The binder covers a surface of strands and adjoining loops on a LytTR family DNA-binding domain-containing protein from Telluribacter. It is an 80-residue minibinder and meets this surface mainly through its second and third helices. All structures and binding effects described here come from computation, not from experiment.

Target: MHLYPSVSTPKVPSVHVGAHTHVNPNTIVRMVALRNYTQLFFTDRKSFIVSRTLKYLEETLQPYGNFVRINRHESVNELYVKKCLKSGVVILRDESRIVPSRRRAKKTFEYFNGVQRLY

Starting binder: MSEVQELMAIARRYMGRALRIRNPEDRRFIVDQGNIVLKMLRELRDGKVKDPEERRRMIEFIRSALRDIRMLLEEAEAAQ

Predicted complex (target, then binder):
Amino acid sequence: MHLYPSVSTPKVPSVHVGAHTHVNPNTIVRMVALRNYTQLFFTDRKSFIVSRTLKYLEETLQPYGNFVRINRHESVNELYVKKCLKSGVVILRDESRIVPSRRRAKKTFEYFNGVQRLY
Amino acid sequence: MSEVQELMAIARRYMGRALRIRNPEDRRFIVDQGNIVLKMLRELRDGKVKDPEERRRMIEFIRSALRDIRMLLEEAEAAQ
């Protein structure tokens, strides 16, 4: 099952995320949007801002990792999700909490617990 | 001086420091970050963000970004 973080491999290519910067997608913890800007948070470097929308980054990163939209402003890398509560609140491995939008709460819970329905 | 004007002054001071960074990749990265922050601050100054909650989130976003820029400056300055 791949709902828990696996040891990332060095073979994941660096991806251009904006600001003339390439990053390893496995190091991105979450992405937080504000208007036309997105702040990227990492395990191994300081956060920074790019002039790209959250949607654009989700599409760019889709081939390289599982980034899940939690609300209008935030997407998380599944690798760093510790658990998802019945309410849909996502708890990251650093214990920070991300509250889903009302319309996403059930879907968020089902996504992070959907593997439980598989054999 | 308004909160936006104070943050703009901080961002401008960081930009002045960034221009003196000798490593061209560090300089380019930090300057690019500062320009984004200044663009956001100009939007706030010019009244383009009318929703008070969005303004609050944007200011918190800017404060976080300026802290990161400060740390990047300190690291790059120490390396030279």

The target offers nonpolar and aromatic side chains at L34, Y37, F48 and I49, polar ones at Q39 and S47, and positive charges at R35 and K46. Each round edits the parent sequence, the best binder so far, and is compared with it.

In the R28S variant, the predicted interaction with the target is preserved. The helix 2 arginine packs and hydrogen-bonds with target H20, whereas serine makes no lasting contact. That link appears dispensable, and the parent sequence stays.

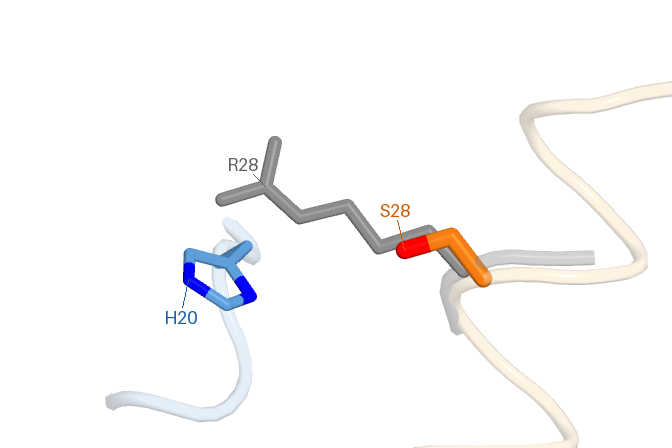
R28S near target H20, with the old side chain gray, the new one orange and target residues blue. Dashes in these pictures mark polar contacts in a single prediction; some don't hold up in repeat predictions, and the text doesn't count them.

Computed for A65F: tighter binding to the target. Alanine on helix 3 touches only target I49, while phenylalanine also reaches F48. Added nonpolar packing may outweigh the binder's lost polar links to target R35, S47 and K46. The edit enters the parent sequence.

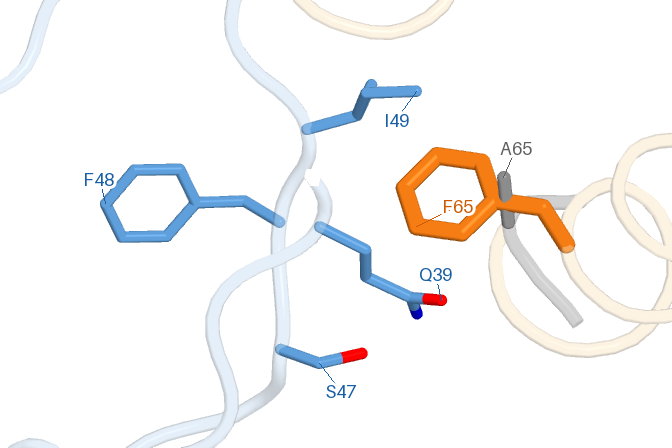
A65F with target Q39, S47, F48 and I49.

With E43K present, the binder's hold is predicted to loosen greatly. The helix 2 glutamate forms a salt bridge with target R35 and hydrogen-bonds to Y37. Lysine plausibly repels R35, but the variant has no reliable modelled pose, so its contacts are unknown. The edit is dropped.

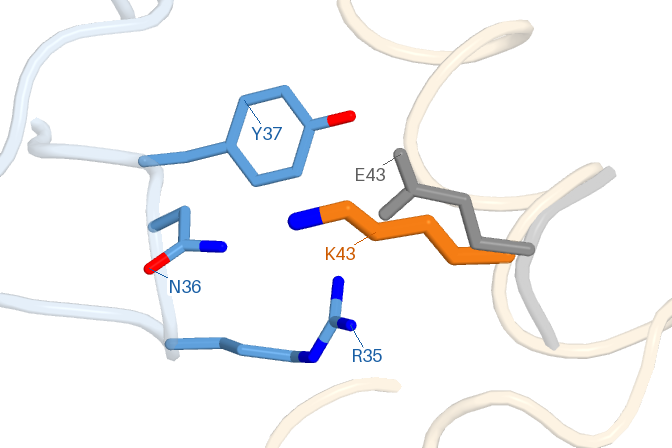
E43K, laid onto the parent's pose, with target R35, N36 and Y37.

Predicted binding with D68S improves. Aspartate on helix 3 only grazes target S47, whereas serine hydrogen-bonds to both its side chain and backbone. A small, neutral hydroxyl seems to fit this loop better, and the edit is carried forward.

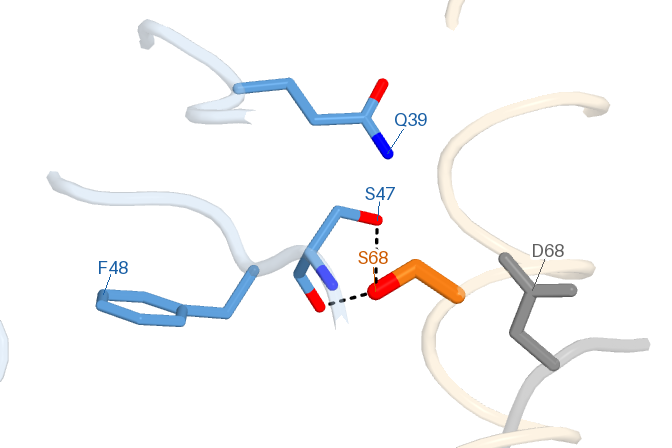
D68S with target Q39, S47 and F48.

Once M40F is in the sequence, affinity is expected to be essentially unchanged. Both side chains pack from helix 2 against target L34 and Y37, so the ring finds no new partner. The parent sequence keeps methionine.

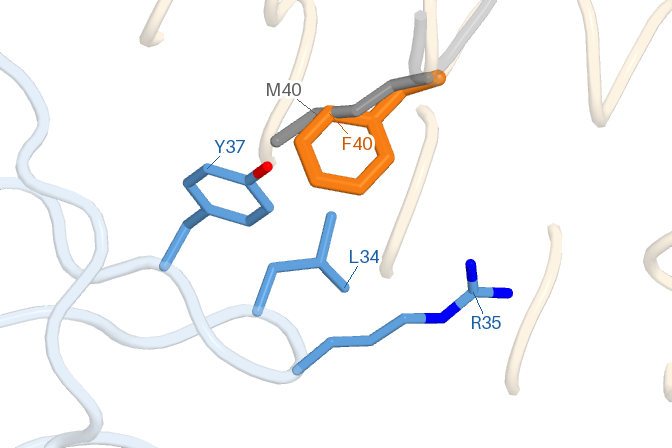
M40F with target L34, R35 and Y37.

The computed effect of M8F on binding is neutral. This position lies on helix 1, and neither side chain makes a steady contact with the target. The edit is not kept.

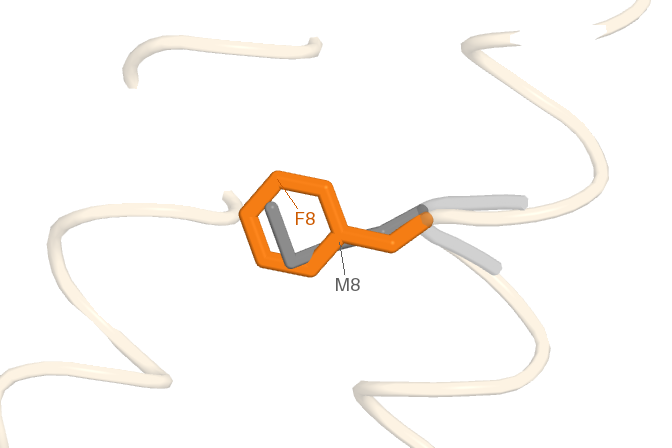
M8F, with no target residue near enough to draw.

In the L72Q variant, the predicted interaction is greatly weakened. Like leucine, glutamine packs from helix 3 against target K46, and it adds a hydrogen bond to the S47 backbone. However, the backbone of binder S64 loses its bond to target Q39. A polar residue here may seat the helix less well, and leucine stays.

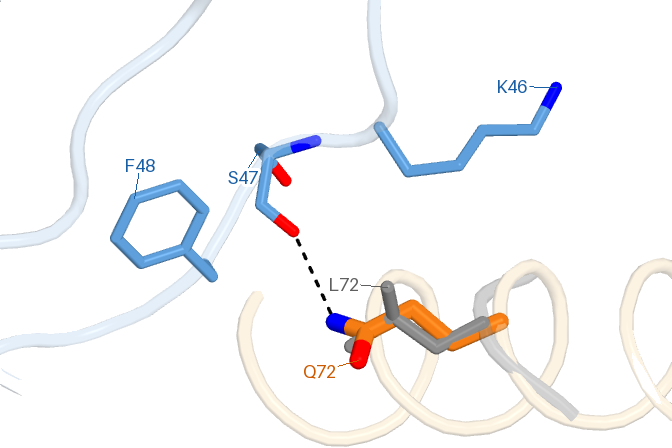
L72Q with target K46, S47 and F48.

Computed for R57V: weaker binding. The helix 3 arginine hydrogen-bonds to target H73 and the A33 backbone, while valine retains only packing on H73. Binder F61 also loses contact with target Q39 and I49. Which change matters is unclear, and the edit is dropped.

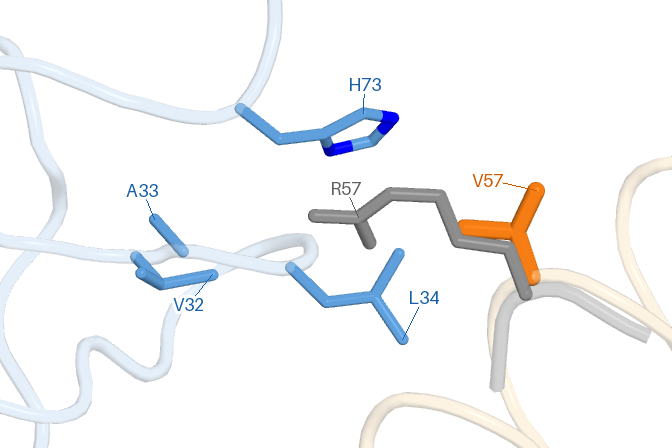
R57V with target V32, A33, L34 and H73.

With D26A and F65V present, the binder's hold is predicted to tighten. Position 26, on helix 2, has no steady target contact before or after. Valine at 65 packs on target I49, as phenylalanine does in the parent, so an aromatic ring seems unnecessary. The contacts do not explain the gain, and neither edit can be credited alone. Both enter the parent sequence.

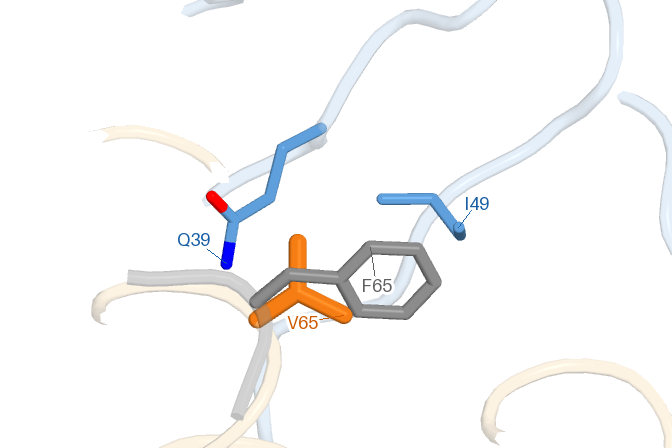
F65V with target Q39 and I49.

Predicted binding with Q33S and S64Q worsens sharply. On helix 2, Q33 packs against target F48 and I49 and hydrogen-bonds to the I49 backbone, while the shorter serine hardly reaches I49. On helix 3, glutamine at 64 trades serine's hydrogen bonds to target Q39 for packing on F41. Either loss could contribute, and the pair is discarded.

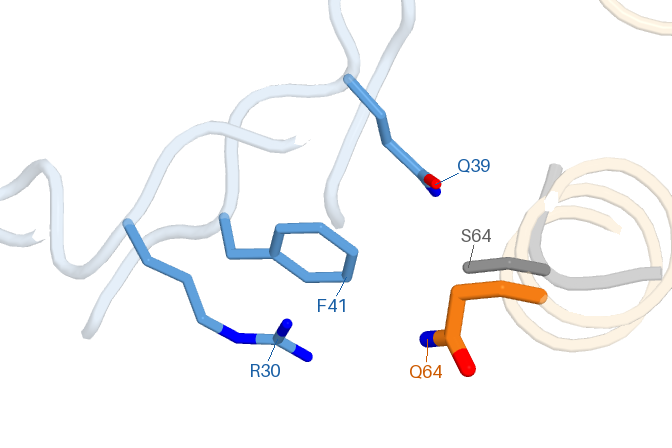
S64Q with target R30, Q39 and F41.

Once R57P is in the sequence, expected affinity is about the same. Proline gives up arginine's bonds to target A33 and H73 and only brushes L34. Those bonds therefore seem inessential, and their loss alone is unlikely to explain the valine result. The parent sequence stays.

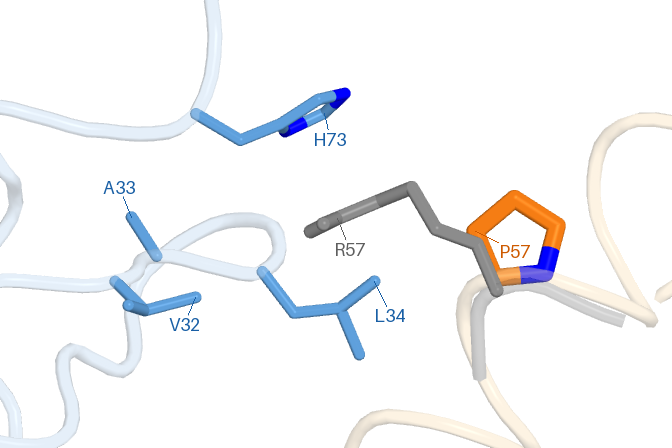
R57P with target V32, A33, L34 and H73.

The predicted effect of V49L on binding is neutral. This binder loop residue goes from a glancing contact with target R35 to no steady contact. The salt bridge from binder E54 to R35 also disappears without evident cost. Valine is retained.

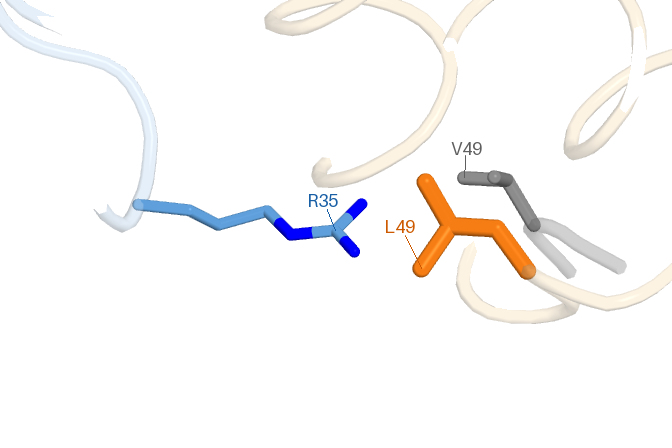
V49L with target R35.

In the F61S variant, the modelled interaction is much weaker. The helix 3 phenylalanine packs across target A33, L34, Y37, Q39 and I49. Serine keeps contact with L34 and hydrogen-bonds to Q39, but is probably too small and polar to cover this largely nonpolar patch. The edit is dropped.

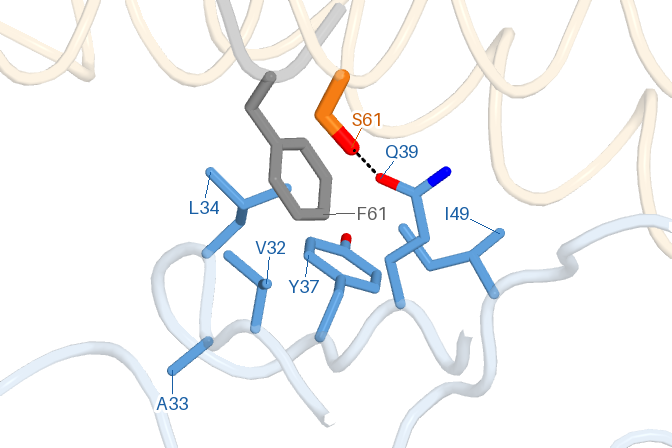
F61S with target V32, A33, L34, Y37, Q39 and I49.

Computed for L72D: weaker binding. Aspartate still packs on target K46, and binder E75 gains a salt bridge to that lysine. Yet the backbone bond from binder S64 to target Q39 is lost, as with glutamine. Both results suggest that nonpolar leucine better suits the aliphatic stem of K46, and it remains.

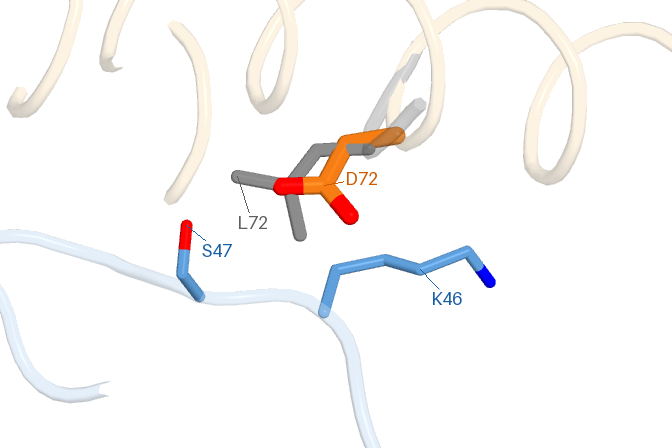
L72D with target K46 and S47.

With F29S and S64A present, the binder's hold is expected to loosen. Serine on helix 2 forfeits the aromatic packing of F29 against target F48. Alanine at 64 keeps the backbone bond to target Q39 but lacks the hydroxyl for the side-chain bond. The two effects cannot be separated, and neither edit is kept.

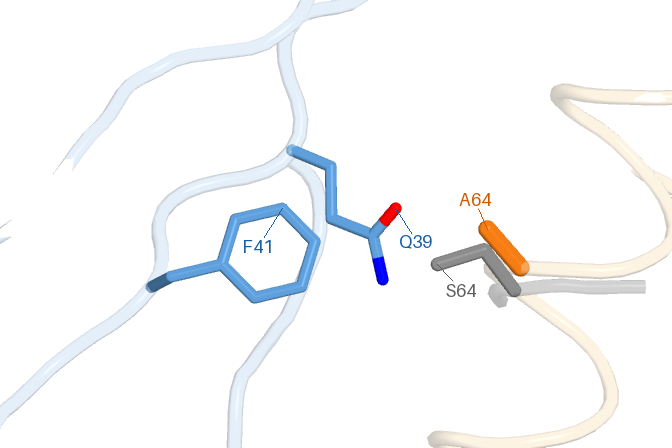
S64A with target Q39 and F41.

Predicted binding with R57F holds. Phenylalanine replaces arginine's hydrogen bonds to target A33 and H73 with packing on L34 and H73. This again suggests that the bonds are optional, although the contacts do not show why only valine fares worse. The parent sequence stays.

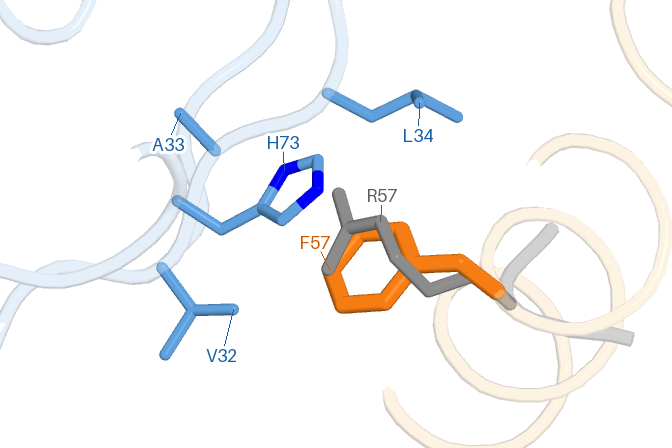
R57F with target V32, A33, L34 and H73.

The best design is the one from round 9, which differs from the start by D26A, A65V and D68S. Its predicted binding is far better than that of the starting binder, and its interface is modelled with confidence.

Final binder: MSEVQELMAIARRYMGRALRIRNPEARRFIVDQGNIVLKMLRELRDGKVKDPEERRRMIEFIRSVLRSIRMLLEEAEAAQ

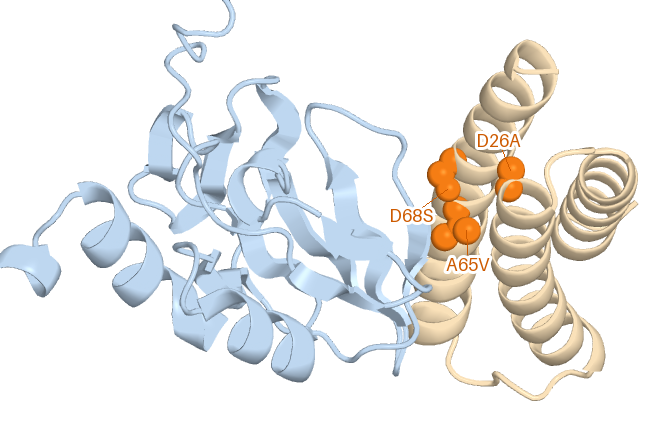
The final complex, with the target pale blue, the binder pale orange and side chains that differ from the start as orange spheres.

For this target, the predictions favor a large nonpolar side chain at binder position 61 over the patch around target L34, Y37 and I49, and an acidic residue at 43 facing target R35. Along helix 3, they favor nonpolar packing from 65 onto target I49, a small hydroxyl at 68 for target S47, and leucine at 72 against target K46. Binder F29 and Q33, on target F48 and I49, and binder S64, on target Q39, are worth keeping, though the evidence comes only from paired edits.

The edits tried at binder positions 8, 28, 40 and 49 make little predicted difference, and 57 tolerates proline or phenylalanine but not valine. The predictions argue against a positive charge at 43, a small polar residue at 61, and polar or acidic residues at 72, even when these bring a new hydrogen bond or salt bridge.